# Fitting a minibinder to a strand edge and a helical face on BCTnown

A protein surface that mixes exposed backbone, greasy side chains and charges poses a chemical problem: a partner must replace the hydrogen bonds to water that it displaces while fitting the nonpolar patches. BCTnown, from Gammaproteobacteria, offered such a site to an 82-residue minibinder. All structures and binding outcomes here were computed, not measured.

Target sequence: MSLTKITEAKISALFNETGAFYAFSQKQLNEKKVDGVKYASLGGGLICPLSEAEKVNIGINTIYKNGIQEDIEINGIEGIIKRELFNYECFYTGEIDDCVDALESYEITQEEILAVFLKLRPTVDV

Starting binder: SEELQRELQERLKKARPFVEALSEILRFLLELDVDEDVDITVRYDEPPDDEDSEYDYYVIFDIIIGEELVEVRHTLKRRRRR

Backbone model:
């Protein structure tokens, strides 16, 4: 189970409550904006009413922070490292940098990731 | 404006995590009751060489209010080692 799957329902609920949405073009933005409402663009295409922007910012952070904790409880640290090593094809490339970046928010160190990588590398069929 | 930049910079002195810094900016913009949409983008840079710091990098918030750009800087904590 991925972090996205853990968090998606709660993110959807937050967006419904606040009026937040993604827009990746001016056309999408124009279709979704409500007249008379001031909007904030928070990066990555994330748009929300300015009056709700603090709630969106804090809410997203809280949902993902709790989701990370739940992921650790479900899958364990080593299980998460294995998942991301395969997700980023680290055994094929021989590089773990993408995995290190992806697990920064889990506070999983490069040393921990490297240890699992080296442990598993002899057993992986590339 | 320089006035907005200075006030935001003062508010960010007490904020430490990224989420707190962005929340302070958003709260400030709401308090200003701006009449225009706001665009907040983020860039980062390395700490100065002469800084003996816990930080790996710092963040620059580019805040666009209508046509006015306000640039503010915030520091991020260094990645932890276990």
């Amino acid at each position: 189970m991925s972090l996205t799957k853990i968090t998606e329902a709660k993110i959807s609920a937050l967006f419904n409550e606040t009026g937040a949405f993604y827009a990746f073009s001016q056309k999408q933005l124009n279709e979704k904006k409500v007249d008379g409402v001031k909007y904030a663009s928070l990066g990555g295409g994330l748009i929300c009413p300015l009056s709700e922007a603090e709630k969106v910012n804090i809410g997203i952070n809280t949902i993902y922070k709790n989701g990370i904790q739940e992921d650790i409880e479900i899958n364990g640290i080593e299980g998460i490292i294995k998942r991301e090593l395969f997700n980023y094809e680290c055994f094929y490339t021989g590089e773990i940098d993408d995995c290190v970046d992806a697990l920064e928010s889990y506070e999983i160190t490069q040393e921990e990731i490297l240890a699992v990588f080296l442990k598993l590398r002899p057993t992986v069929d590339v | 404006s320089e006035e907005l930049q200075r006030e935001l910079q003062e508010r960010l002195k007490k904020a430490r995590p990224f989420v707190e810094a962005l929340s302070e900016i958003l709260r400030f913009l709401l308090e200003l009751d701006v009449d225009e949409d706001v665009d907040i983008t983020v860039r980062y840079d390395e700490p100065p060489d002469d800084e003996d710091s816990e930080y790996d990098y710092y963040v620059i918030f580019d805040i666009i209010i209508g046509e006015e750009l306000v640039e503010v800087r915030h520091t991020l904590k260094r990645r932890r080692r276990r």

The binder's second helix lay against the target's helical face, and its first strand paired with a target strand. Residues belong to the binder unless marked as the target's.

## R27->Y, V38->A, R79->Y

R27 formed a salt bridge with target E54, V38 paired its backbone with target Y39 and S41, and R79 had no steady contact. Predicted binding fell far below the start, which remained the current lead. No reliable pose emerged. Losing a charge pair and a strand-favoring valine could both have hurt.

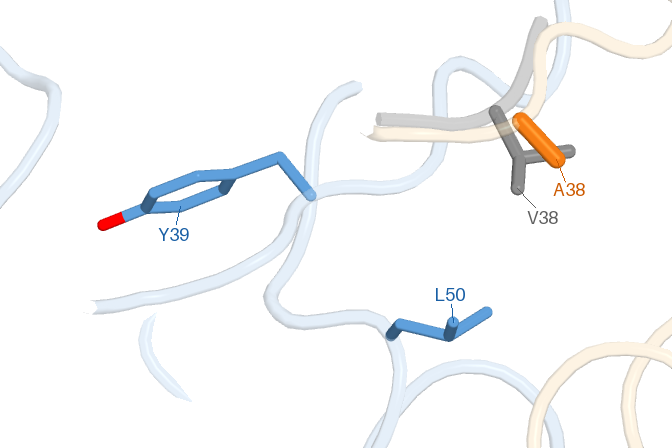
V38->A overlaid on the earlier pose near target Y39 and L50, with the old side chain gray, the new orange and the target blue. These views use one predicted model apiece and draw its polar contacts as dashes; the description keeps to bonds found in a majority of the models.

## D33->E, I40->L, R79->K

D33 paired with the charge of target K38, I40 made backbone hydrogen bonds with target S41, and R79 was free. These edits sharply decreased predicted affinity, leaving no dependable pose. Although conservative, they lengthened an acid and removed a strand-favoring beta branch, either a possible cause.

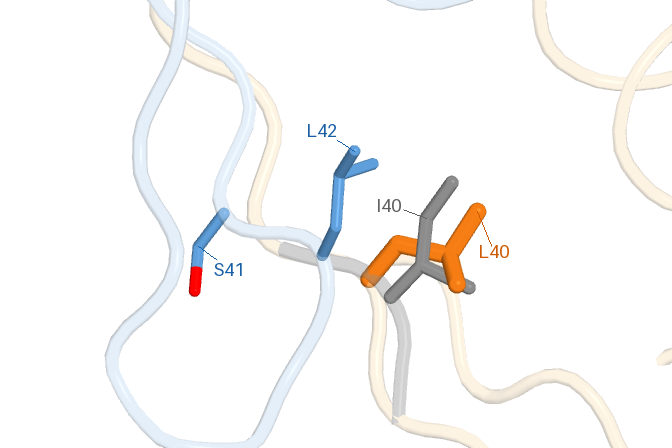
I40->L beside target S41 and L42.

## V19->T, L30->V, T41->V

V19 packed against target N57, I58 and N61, its backbone bonding to N57. L30 touched target S51, and T41 had no steady partner. The consequence was a predicted gain, making this mutant the current lead. T19 kept the N57 and N61 contacts, V30 met target L50, and V41 stayed unengaged. Threonine may suit those amides, and valine the leucine, but neither edit was isolated.

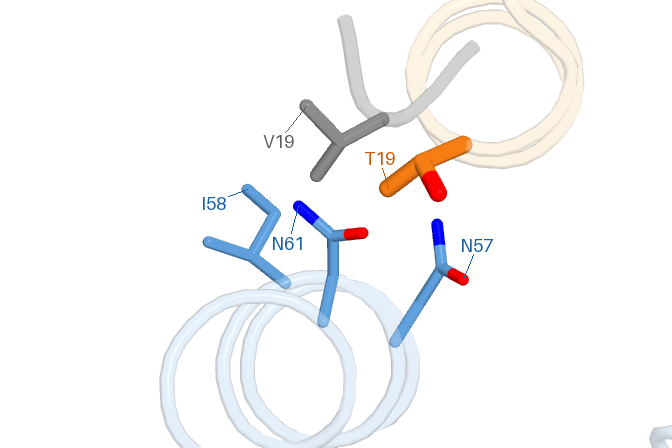
V19->T among target N57, I58 and N61.

## D33->N, D35->E, E36->D, I40->R

D33 held the salt bridge to target K38, which D35 and E36 only grazed, while I40 paired with target S41. The binder ended up binding far worse in the model, with no credible pose. Neutralizing D33 or putting charge at position 40 might explain it.

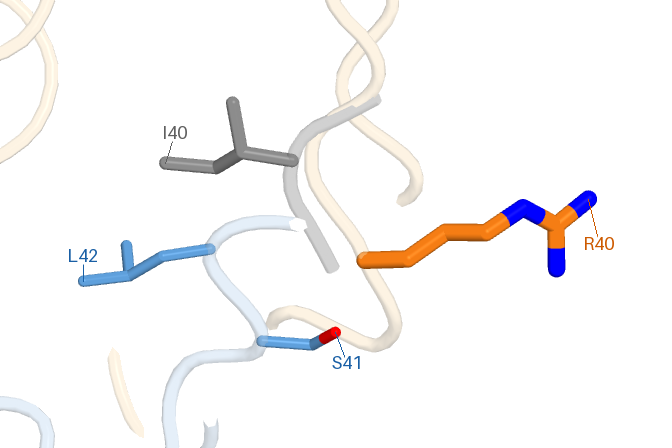
I40->R overlaid on the earlier pose near target S41 and L42.

## L26->I, V30->A

L26 rested on target L42, A53 and E54, and V30 on target L50. The result was a large predicted loss relative to the current lead, and the pose became uncertain. Reshaping one nonpolar side chain and shrinking its neighbor probably loosened the helix's packing.

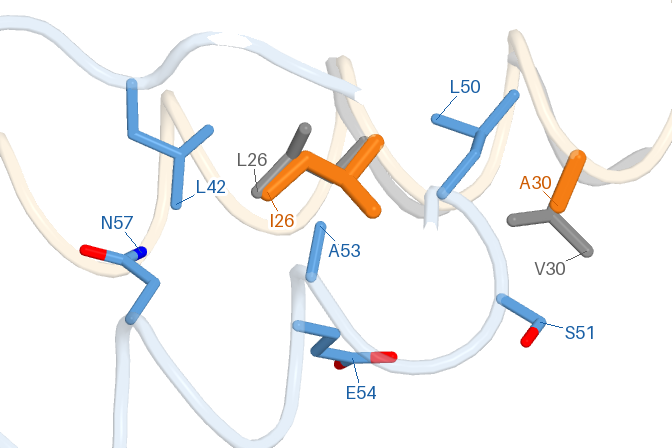
L26->I and V30->A facing target L42, L50, A53 and E54.

## V34->I, D39->K, R82->E

V34's backbone bonded to target K38, D39 hydrogen-bonded to target S41, and R82 brushed target Q110. Introducing these edits decreased predicted affinity. I34 only skimmed K38, K39 touched S41 without bonding, and E82 had no steady contact. The two lost hydrogen bonds were plausible causes.

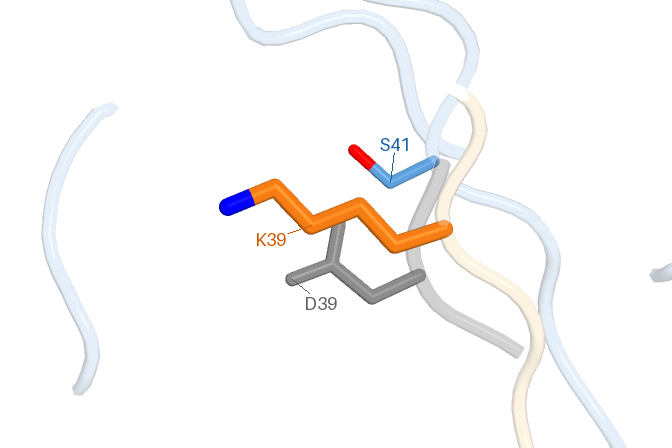
D39->K beside target S41.

## L22->M, L26->W, D33->E, V38->T

L22 lay against target N57, L26 against target L42, A53 and E54, and D33 bridged to target K38. V38 paired with the target strand and touched target L50. A steep predicted loss followed, without a trustworthy pose. Tryptophan may have crowded the interface, though the other edits could share the blame.

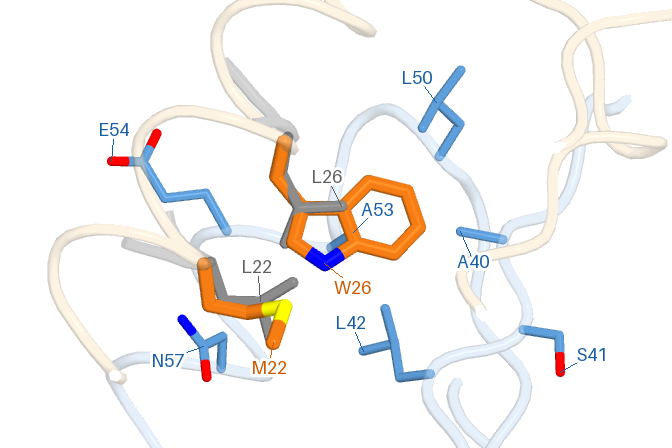
L26->W and L22->M overlaid on the earlier pose near target L42, A53, E54 and N57.

## K14->G, V34->P, D39->N, V70->I

V34's backbone bonded to target K38 and D39 to target S41, while K14 and V70 had no steady contacts. This mutant was predicted to bind better and became the current lead. P34 kept the backbone bond and reached target L50, N39 preserved the S41 bond, and G14 and I70 remained unengaged. Elsewhere, R27 packed against target E54 and R79 formed a salt bridge with target E104. Proline may have stiffened the loop while adding nonpolar contact.

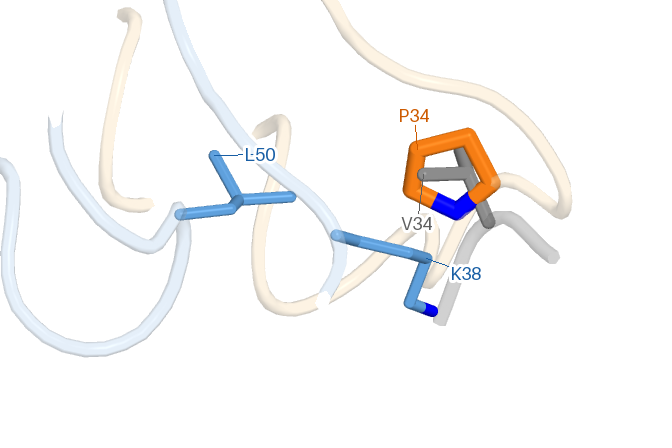
P34, from V34->P, beside target K38 and L50.

## L22->V, R27->I, V38->R, R82->K

L22 touched target N57, R27 bridged to target E54, V38 paired with the target strand, and R82 grazed target T109. Modelled binding was far weaker than the current lead's, with no reliable pose. Isoleucine cannot pair with an acid, and arginine may fit poorly at position 38.

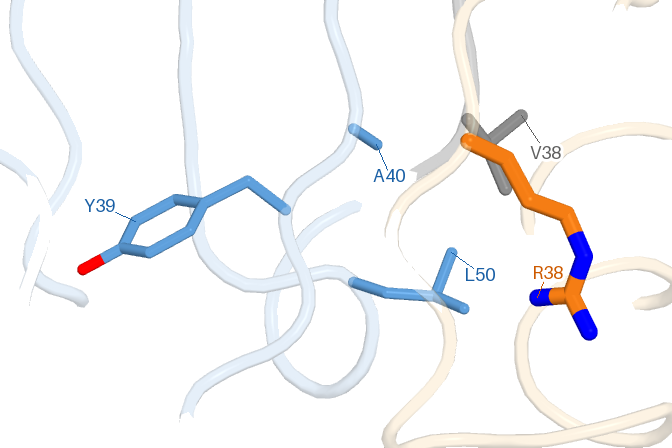
V38->R overlaid on the earlier pose near target Y39, A40 and L50.

## L22->F, P34->F, N39->R

L22 contacted target N57, P34 target K38 and L50, and N39 bonded to target S41. The edits lowered predicted affinity. F22 reached target L42 and F34 added packing against K38, but R39 lost the S41 hydrogen bond. L26 also lost L42, and D33 its salt bridge, suggesting that the rings displaced useful contacts.

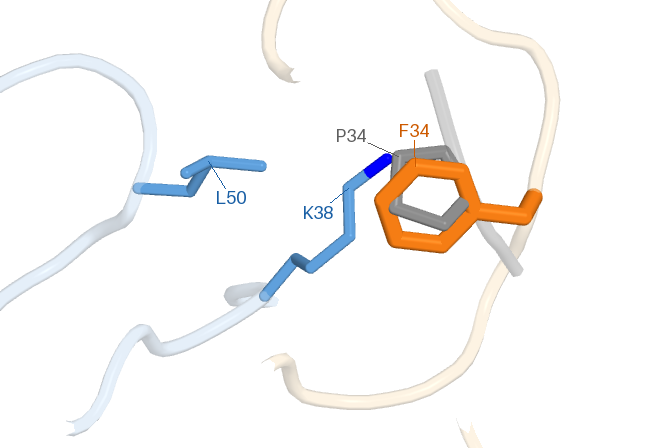
P34->F beside target K38 and L50.

## S23->E, R27->N, E36->R, D37->Y

S23 touched target E54 and bonded to target N57, R27 bridged to E54, and E36 brushed target K38. D37 paired with target K33 and bonded to target Y39's backbone. The outcome was a large predicted loss and no dependable pose. Charge was a likely factor: two salt bridges were removed, and like charges placed near E54 and K38.

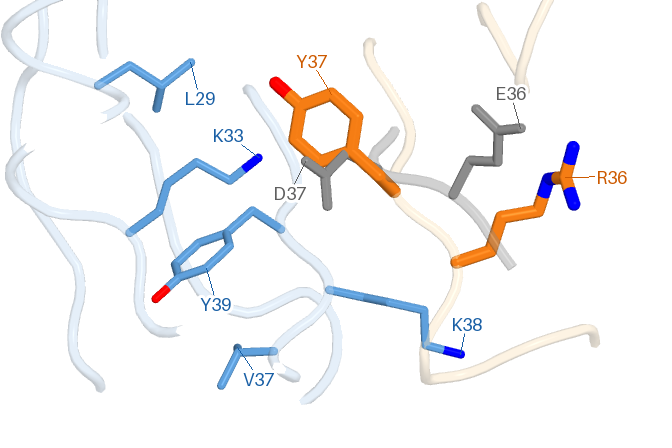
D37->Y and E36->R overlaid on the earlier pose near target K33, K38 and Y39.

## P17->T, D49->S

Neither loop residue had a steady target contact. The binder ended up with better predicted binding and became the current lead. T17 and S49 made no steady contacts either. R79 traded its salt bridge with target E104 for packing against target E107, and R27 lost some packing on target E54. These contacts did not explain the gain.

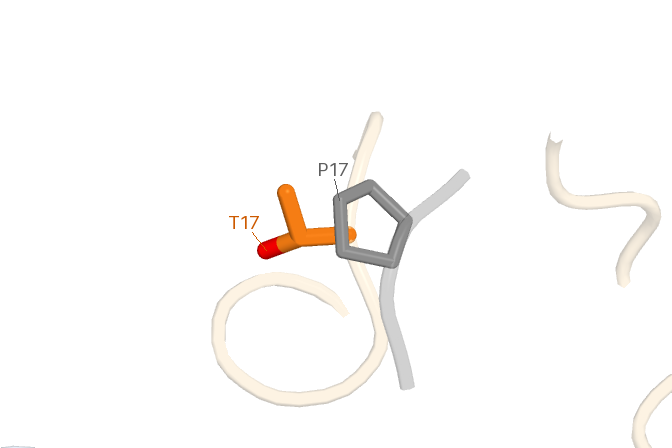
P17->T, with no target residue close enough to draw.

## L22->F, D33->R, D35->E, I40->L

L22 touched target N57, D33 bridged to target K38, D35 grazed it, and I40 paired with target S41. Predicted binding fell far below the current lead's. L40 kept the pairing and E35 still grazed K38, but R33 disengaged and P34 lost its backbone bond, perhaps through charge repulsion. F22 again reached target L42 as L26 lost it.

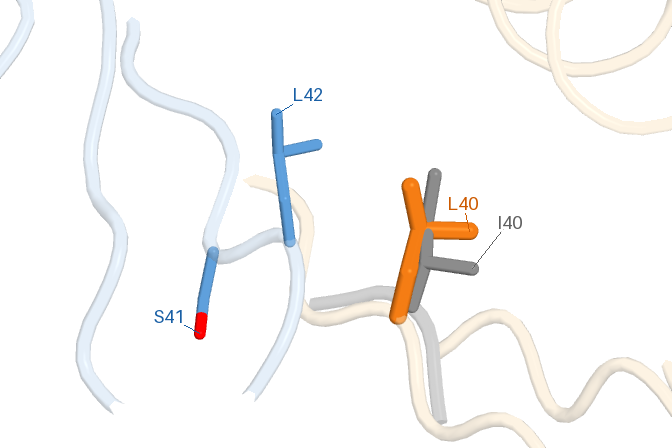
I40->L next to target S41 and L42.

## T19->R, P34->D, D37->L, R78->M

T19 bonded to target N57 and N61, P34 met target K38 and L50, D37 engaged target K33 and Y39, and R78 bridged to target E104. These edits greatly decreased predicted affinity, leaving no credible pose. With so many interactions altered, no single cause stood out.

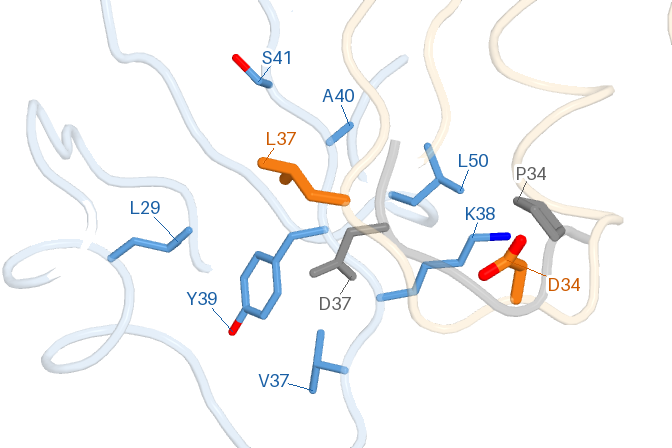
D37->L and P34->D near target K38, Y39 and L50.

## L26->F, D33->A, D37->I, R79->K

L26 packed against target L42, A53 and E54, D33 and D37 bridged to target K38 and K33, and R79 touched target E107. The consequence was a large predicted loss. F26 kept its partners, but A33 and I37 offered only packing, K79 disengaged, and T19 lost target N57 and N61. New contacts, including a salt bridge from D35 to K38, apparently could not compensate.

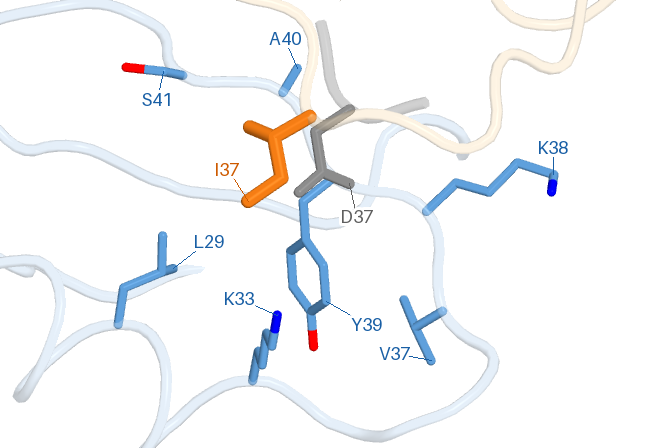
D37->I near target L29, K33, Y39 and A40.

## D35->M, E36->D, D37->L, N39->T

D35 and E36 skimmed target K38, D37 engaged target K33 and Y39, and N39 bonded to target S41. This mutant was predicted to bind worse. M35 still skimmed K38, and D36 gained backbone pairing with Y39. L37 packed against target Y39 and A40, and T39 against S41, but the loss of their predecessors' polar bonds probably mattered more.

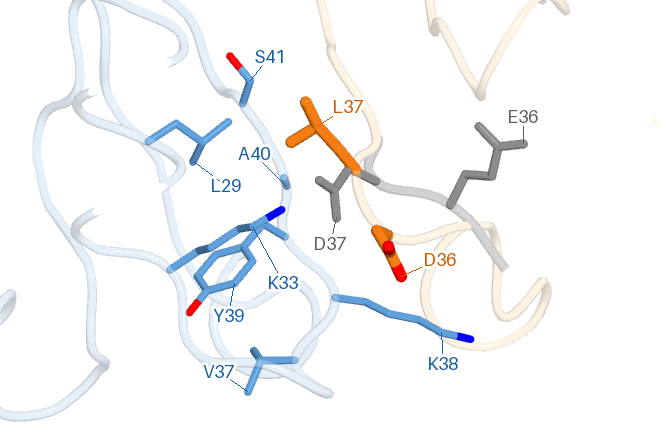
D37->L and E36->D near target K33, K38, Y39 and A40.

## What this target wants from a binder

The best design came from the P17->T, D49->S mutant and also carried K14->G, V19->T, L30->V, V34->P, D39->N, T41->V and V70->I. It was predicted, with a confident interface, to bind far better than the start.

Final binder: SEELQRELQERLKGARTFTEALSEILRFLVELDPDEDVNIVVRYDEPPSDEDSEYDYYVIFDIIIGEELIEVRHTLKRRRRR

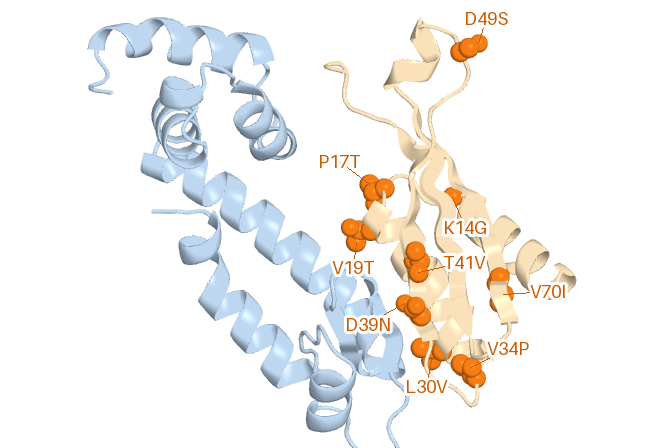
The final complex, target pale blue and binder pale orange, with side chains that differ from the start as orange spheres.

Edits always came in groups, so each preference is an inference. On the helix, the predictions favored small hydroxyl residues at 19 and 23 facing target N57 and N61, leucines at 22 and 26, valine at 30 against target L50, and arginine at 27 opposite target E54.

In the loop, they favored aspartates at 33 and 37 for target K38 and K33, with proline at 34. In the strand, they favored beta-branched nonpolar residues at 38 and 40, flanking an asparagine or aspartate that hydrogen-bonded to target S41. R78 and R79 reached target E104 and E107.

The predictions disfavored aromatic bulk at 22, 26 and 34, long basic side chains at 38 to 40, and trading the loop's salt bridges for nonpolar contact.